The target is a putative methyltransferase from Sandaracinus amylolyticus.

Target sequence: MAKPRARDPEETPPFERVQALVKRIPRGRVATYGQLSRMIDGRLTPVGVGWAIRAASDAIPWQRVVGAKGRISTEREHPGLQREMLESEGVRFDDEGRVDLERHGWEPSVR

Starting nanobody, numbered sequentially like the target: DVQLVESGGGLVQPGGSLRLSCAASESSFSLYTYAWYRQGPGEQRELVAVITSSGKTLYADSVKGRFTISRDNAKNMVYLLMSNLRPEDTAVYYCNRDGDEPWGQGTQVTVSS

This is the structural model for those sequences.
Amino acid sequence: MAKPRARDPEETPPFERVQALVKRIPRGRVATYGQLSRMIDGRLTPVGVGWAIRAASDAIPWQRVVGAKGRISTEREHPGLQREMLESEGVRFDDEGRVDLERHGWEPSVR
Amino acid sequence: DVQLVESGGGLVQPGGSLRLSCAASESSFSLYTYAWYRQGPGEQRELVAVITSSGKTLYADSVKGRFTISRDNAKNMVYLLMSNLRPEDTAVYYCNRDGDEPWGQGTQVTVSS
């Protein structure tokens, strides 16, 4: 049988693609900006992924996205909020304030 | 299916102002997030401002307090009001839906004394 023609993911705007991926990150798990960038085939840089997340921060679990090596941002407006949210999900931080990606990294089953 | 046409660029002195316009020809304009990008000579294209379908706005730190993005859903228009312009704001400015291809021609902004 001919395999079904997949809807081309490139027809979905990159911000929407990132936001949909973030919604899939399970509670207690995290993804990096670089990981999400790679999952959309680099259509946004890791910086661009950050923009997409900020644009929908009221509607997606933005706290589950962290920087390289598990680094979380220091928010001027809400110091410590991301850490508090992640800790409430069972996420552990090391002595440098970074998320342990070996323990908490999201490993999506793309199938 | 989407066409985005940028206009309003020009030559301006430091400290001056310009308003860029973006005309979108698409049926679901009000549902999408739009952004202004810019690309300076020899530079990569970078985001400068975003406006969501609900009207939430975000800005790059380099333009904080100087640029204002807005939209008019009735006219399918996105705007970028640029104030207190500096030579480093010199670039081709692009309006785009979420970084989606293809990109338009852009509009040149040149800030020079």

All structures and binding effects described here are computed predictions, not laboratory measurements.

Is V50T/G99M predicted to make the binder less effective? V50 in CDR2 packs against the target's F15 and W51, while G99 in CDR3 grazes target P14. Yes, binding is predicted to be weaker. The variant has no reliable pose. A hydroxyl may suit the two aromatic rings poorly, or methionine may crowd the loop, but the effects cannot be separated.

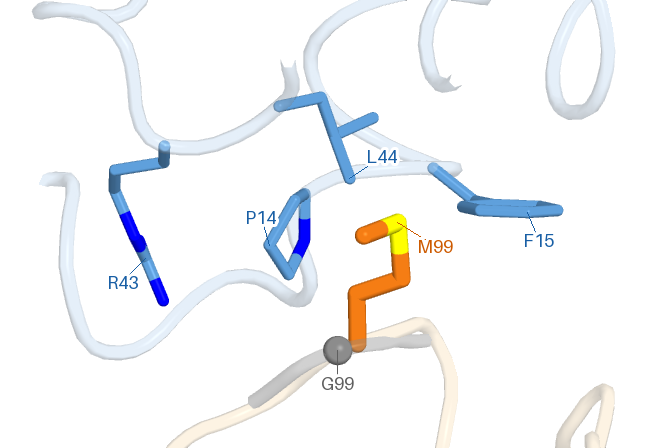
G99M laid onto the parent's pose near target P14, F15, R43 and L44, with the old side chain gray, the new one orange and target residues blue. Throughout, dashed lines are the polar contacts of just the one model drawn; some don't hold up in repeat predictions, and the text doesn't count them.

Which is predicted to bind more strongly, V50F/D98M or the parent sequence? V50 rests on target F15 and W51, and D98 in CDR3 lies against target P13 and F15, close to the like charge of E16. The parent is predicted to be stronger. No dependable pose emerges for the variant, so any relief of charge repulsion may be outweighed by added bulk at either position.

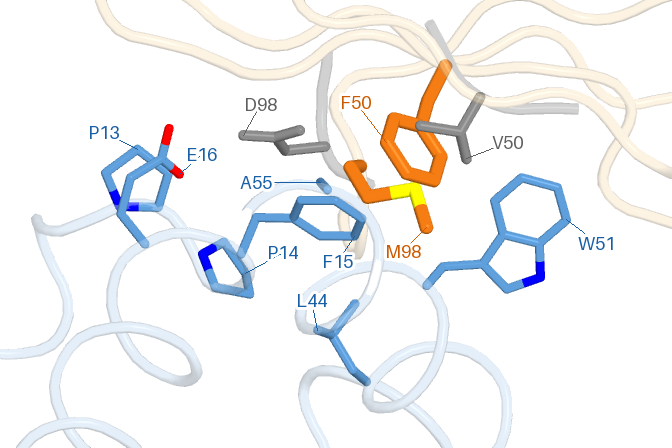
V50F/D98M among target P13, P14, F15, E16, L44, W51 and A55.

Does F29Y/D98G gain or lose computed affinity? F29 in CDR1 has no steady contact, and D98 sits by target P13, F15 and E16. It gains a great deal of predicted affinity and becomes the parent sequence. Y29 also makes no steady contact, and G98 only brushes target P14, F15 and L44. However, binder T33 now hydrogen bonds to target E16 through both backbone and side chain, and binder K56 packs on target A55. Removing an acid without adding bulk plausibly lets CDR1 reach E16, although neither mutation is tested alone.

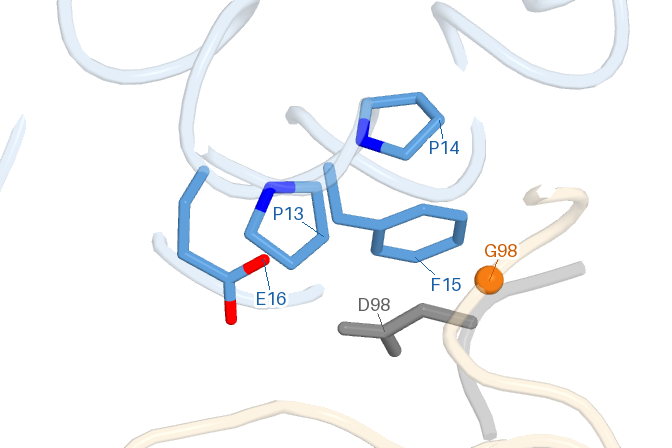
D98G beside target P13, P14, F15 and E16.

Is Y59S expected to be worse than the parent sequence? Y59 in CDR2 makes only glancing contact with target W51. No, they are predicted to be comparable, and the parent is kept. S59 skims W51 in the same way, suggesting that the ring contributes little. Binder T33 loses its side-chain hydrogen bond to target E16, without evident cost.

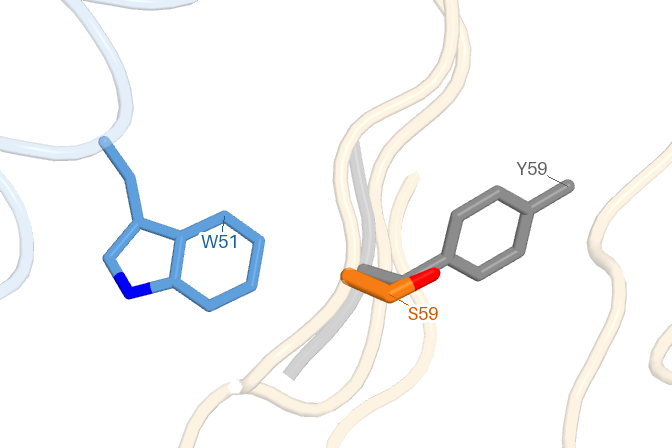
Y59S next to target W51.

Does L58Y weaken modelled binding? L58 in CDR2 packs against W51, R54 and A55 on a target helix. Yes, predicted binding is much weaker. The variant finds no convincing pose. Leucine probably fits this patch closely, in a way that a longer, rigid ring cannot.

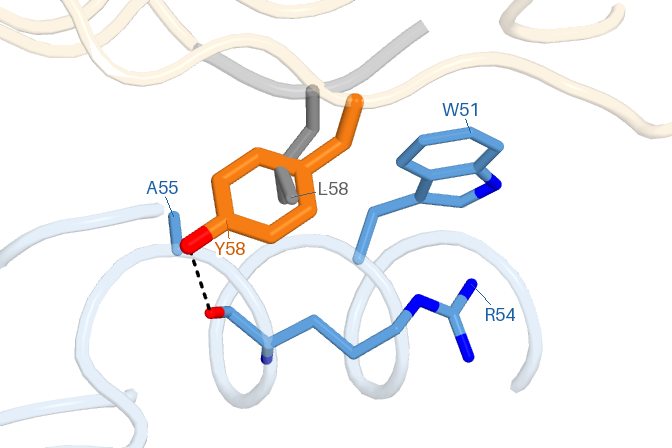
L58Y with target W51, R54 and A55.

How does R97D/G98P rank against the parent sequence? In CDR3, R97 packs on target P13, and G98 lightly touches target P14, F15 and L44. The parent is predicted to bind more strongly. The pose shifts, with D97 forming a salt bridge to target R7 and P98 packing on F15. Binder Y32 also reaches R7, and binder K56 hydrogen bonds to the backbone of target A55. These gains apparently fail to repay the loss of binder T33's backbone bond to target E16 and binder D100's packing on P14.

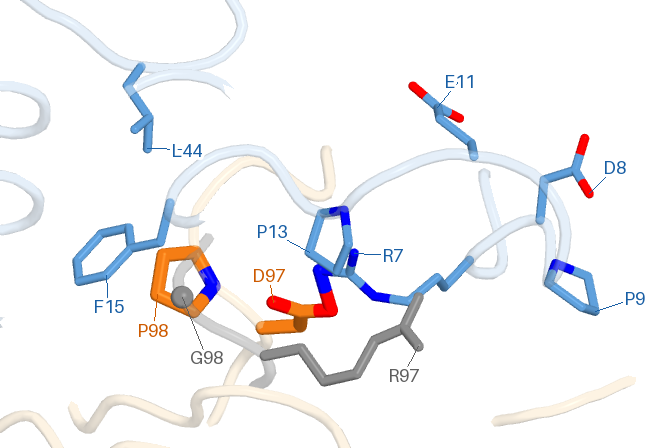
R97D/G98P near target R7, D8, P9, E11, P13, F15 and L44.

Does computed affinity rise or fall with G98F? G98 lies just within reach of target P14, F15 and L44. Predicted affinity falls sharply. No reliable pose is found. Although the surroundings are hydrophobic, there is probably no room for a ring, and the loop may also need glycine's backbone freedom.

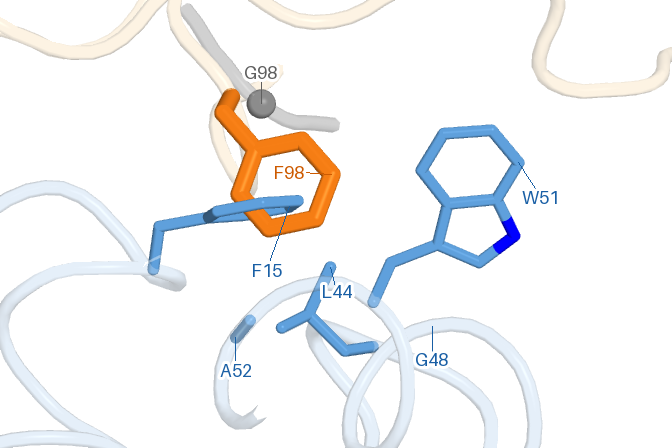
G98F laid onto the parent's pose, with target F15, L44, G48, W51 and A52.

Is L58R/D100I expected to be a poorer binder than the parent sequence? L58 covers target W51, R54 and A55, while D100 in CDR3 packs on target P14 and forms a salt bridge with R43. Yes, it is predicted to be far poorer. The pose is uncertain. Arginine would bring positive charge near target R54, and isoleucine cannot keep the salt bridge, so either could be responsible.

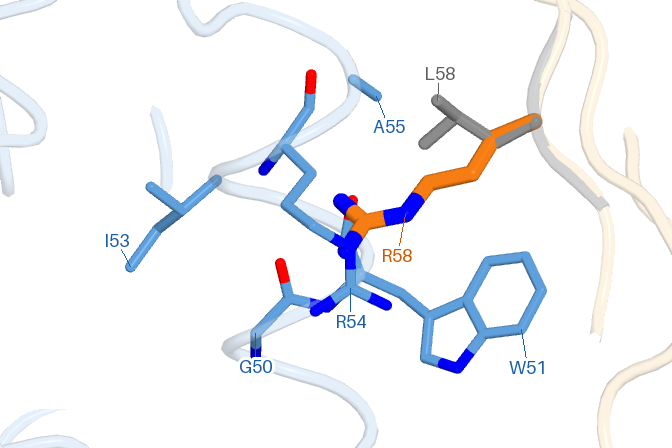
L58R laid onto the parent's pose, with target G50, W51, I53, R54 and A55.

Does D100Q make modelled binding less effective? D100 touches target P14 and pairs with target R43. Yes, binding is predicted to be weaker. Q100 packs on target P13 and P14, but the salt bridge is gone. The extra packing seems a poor exchange for an interaction with R43.

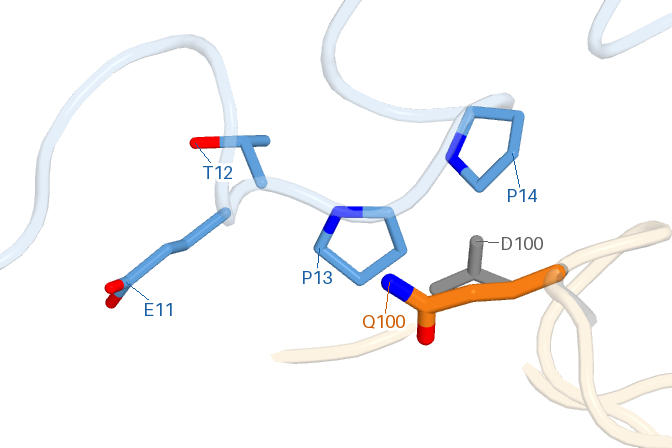
D100Q near target E11, T12, P13 and P14, with the parent laid onto the variant's pose.

Which is expected to be stronger, L31E/L58N or the parent sequence? L31 in CDR1 grazes target E16, and L58 packs on target W51, R54 and A55. The parent is predicted to be stronger by a wide margin. The variant does not settle into a trustworthy pose. Both mutations are plausible causes, since one puts an acid near E16 and the other makes a hydrophobic contact polar.

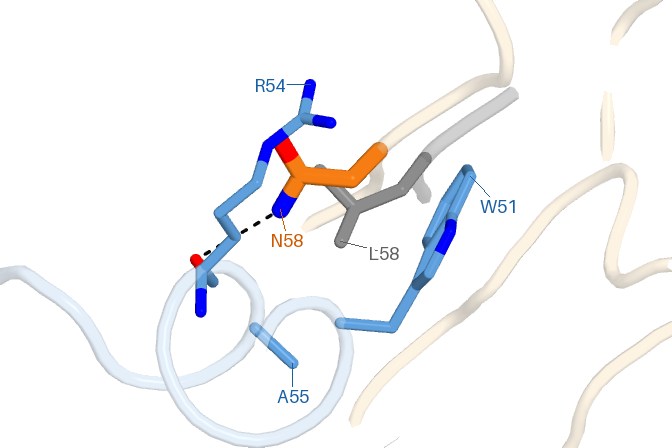
L58N facing target W51, R54 and A55.

Does G99D/E101G gain or lose computed affinity? In CDR3, G99 skims target P14, R43 and L44, and E101 skims target A6 and R7. It gains predicted affinity and becomes the parent sequence. D99 makes a backbone-to-backbone hydrogen bond with target R43, packs on L44 and T45, and hydrogen bonds to T45's backbone and side chain. Binder D100 moves its packing from target P14 to R43, while G101 has no steady contact. Aspartate seems well matched to this target loop's hydrogen bond donors, though E101G may also contribute.

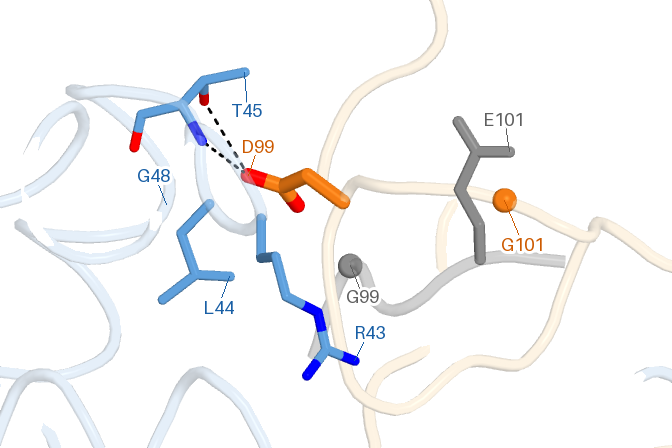
G99D/E101G near target R43, L44, T45 and G48, with the parent laid onto the variant's pose.

Is Y32N/L58A expected to be worse than the parent sequence? Y32 in CDR1 packs on target P13, and L58 spans target W51, R54 and A55. Yes, it is predicted to be much worse. N32 only brushes target P13 and E16, and A58 retains just W51. Binder A35 gains packing on target F15, but binder K56 leaves A55, and binder D99 loses its backbone bond to R43 and its bond to T45's side chain. Shrinking both side chains probably loosens the whole interface.

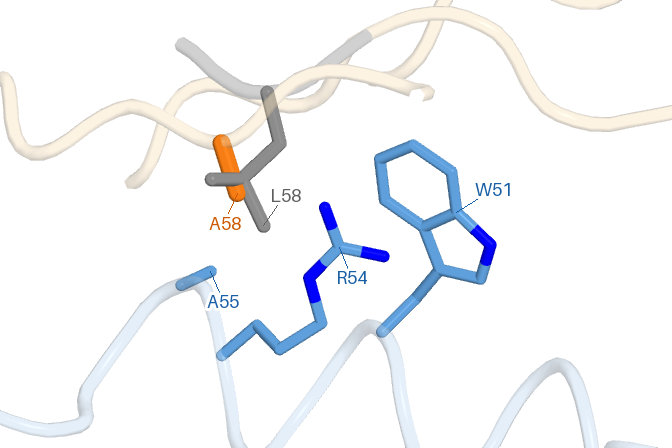
L58A opposite target W51, R54 and A55.

Does D99L reduce modelled binding? D99 packs and hydrogen bonds along the target's R43, L44 and T45. Yes, predicted binding drops steeply. No credible pose remains. Leucine resembles aspartate in shape, but its side chain cannot accept hydrogen bonds, which suggests that polar chemistry matters here.

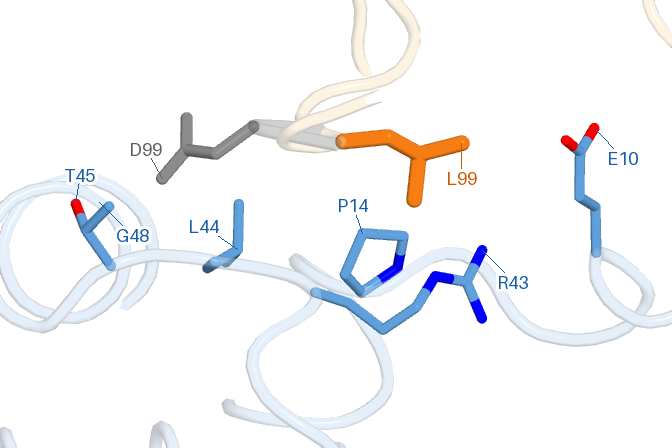
D99L among target E10, P14, R43, L44, T45 and G48.

Where does T52I rank beside the parent sequence? T52 in CDR2 now makes only slight contact with target A55. The parent is predicted to bind far more strongly. I52 packs on A55, so the contacts do not explain the loss. The binder may need threonine's smaller size or its hydroxyl.

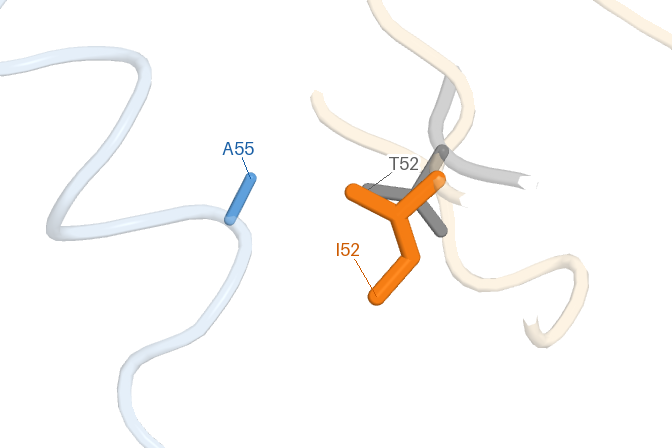
T52I beside target A55.

Does T33P/L58A raise or lower computed affinity? T33 in CDR1 packs on target F15 and hydrogen bonds to E16, while L58 lies on target W51, R54 and A55. It greatly lowers predicted affinity. The pose cannot be trusted. Proline has neither a backbone NH nor a hydroxyl to offer E16, and alanine covers less surface than leucine, so both may hurt.

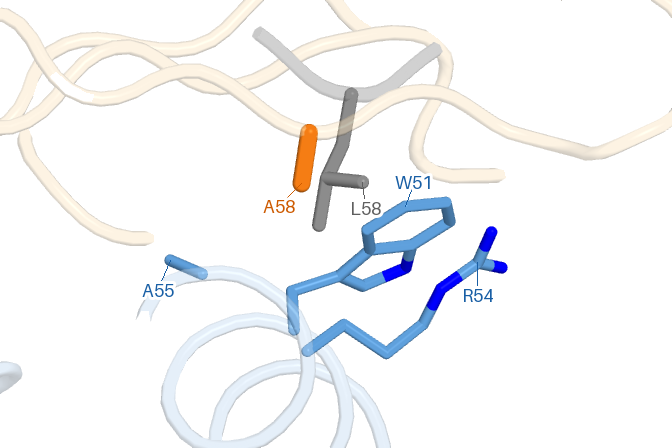
L58A with target W51, R54 and A55.

Is Y32N alone expected to be worse than the parent sequence? The ring of Y32 rests on target P13. Yes, it is predicted to be far worse. N32 has no steady contact, and although binder R97 gains packing on target R7, binder D99 loses its hydrogen bonds to target R43 and T45. The ring may therefore help position CDR3 as well. This mutation could by itself account for the Y32N/L58A result, leaving the cost of L58A unknown.

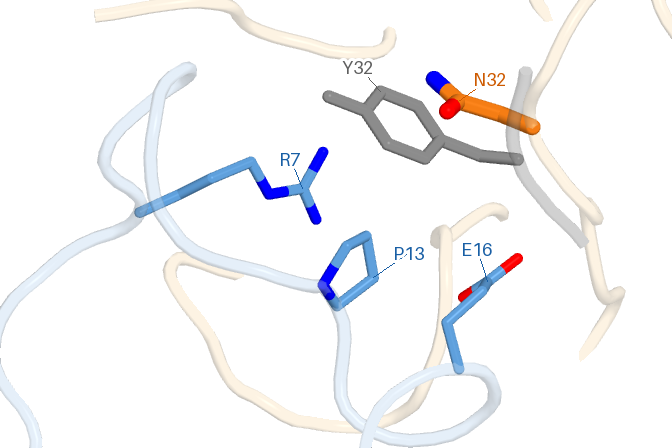
Y32N near target R7, P13 and E16.

Is D100Y expected to make the binder less effective? D100 now holds target R43 through packing, a salt bridge and a backbone-to-backbone hydrogen bond. No, the variant is predicted to be more effective, and it becomes the parent sequence. Y100 keeps the backbone bond and packs on target T45. Binder D99 takes over the R43 salt bridge and packs on target P14, giving up its bonds to the R43 and T45 backbones and its packing on L44. Unlike in D100Q, a neighboring acid is available to pair with R43, which probably frees position 100 for a ring.

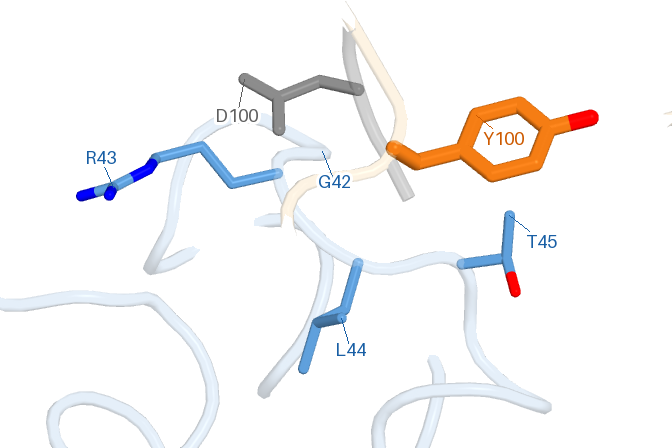
D100Y alongside target G42, R43, L44 and T45.

The best design overall carries F29Y/D98G/G99D/D100Y/E101G. It has a confidently modelled interface and is predicted to bind far better than the starting nanobody.

Final sequence: DVQLVESGGGLVQPGGSLRLSCAASESSYSLYTYAWYRQGPGEQRELVAVITSSGKTLYADSVKGRFTISRDNAKNMVYLLMSNLRPEDTAVYYCNRGDYGPWGQGTQVTVSS

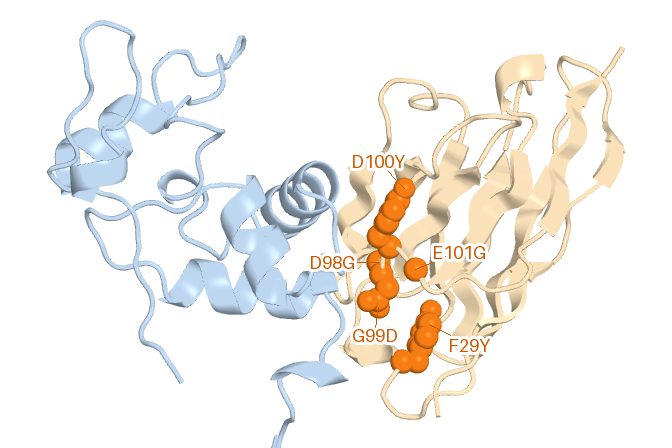
The final complex, with the target pale blue, the binder pale orange and side chains that differ from the start as orange spheres.

The predictions favor a binder that covers the target's F15, W51 and A55 with moderately sized nonpolar side chains, supplied by V50 and L58 with help from framework L47 and A60. Binder K56 adds a hydrogen bond to the backbone of target R54. Every variant that replaces V50 or L58 fares worse, though only L58Y is tested alone. Binder position 52 prefers threonine to isoleucine, while position 59 tolerates serine.

Around the target's P13, F15 and E16, the predictions favor an aromatic ring at binder position 32, packing from R97, and hydrogen bond donors at 33. Glycine does best at 98, where bulk or a negative charge is best avoided.

At the target's R43 to T45 loop, they favor aspartate at binder position 99 and, with that acid in place, tyrosine at 100. Avoid a hydrophobic side chain at 99, and avoid leaving target R43 without an acidic partner.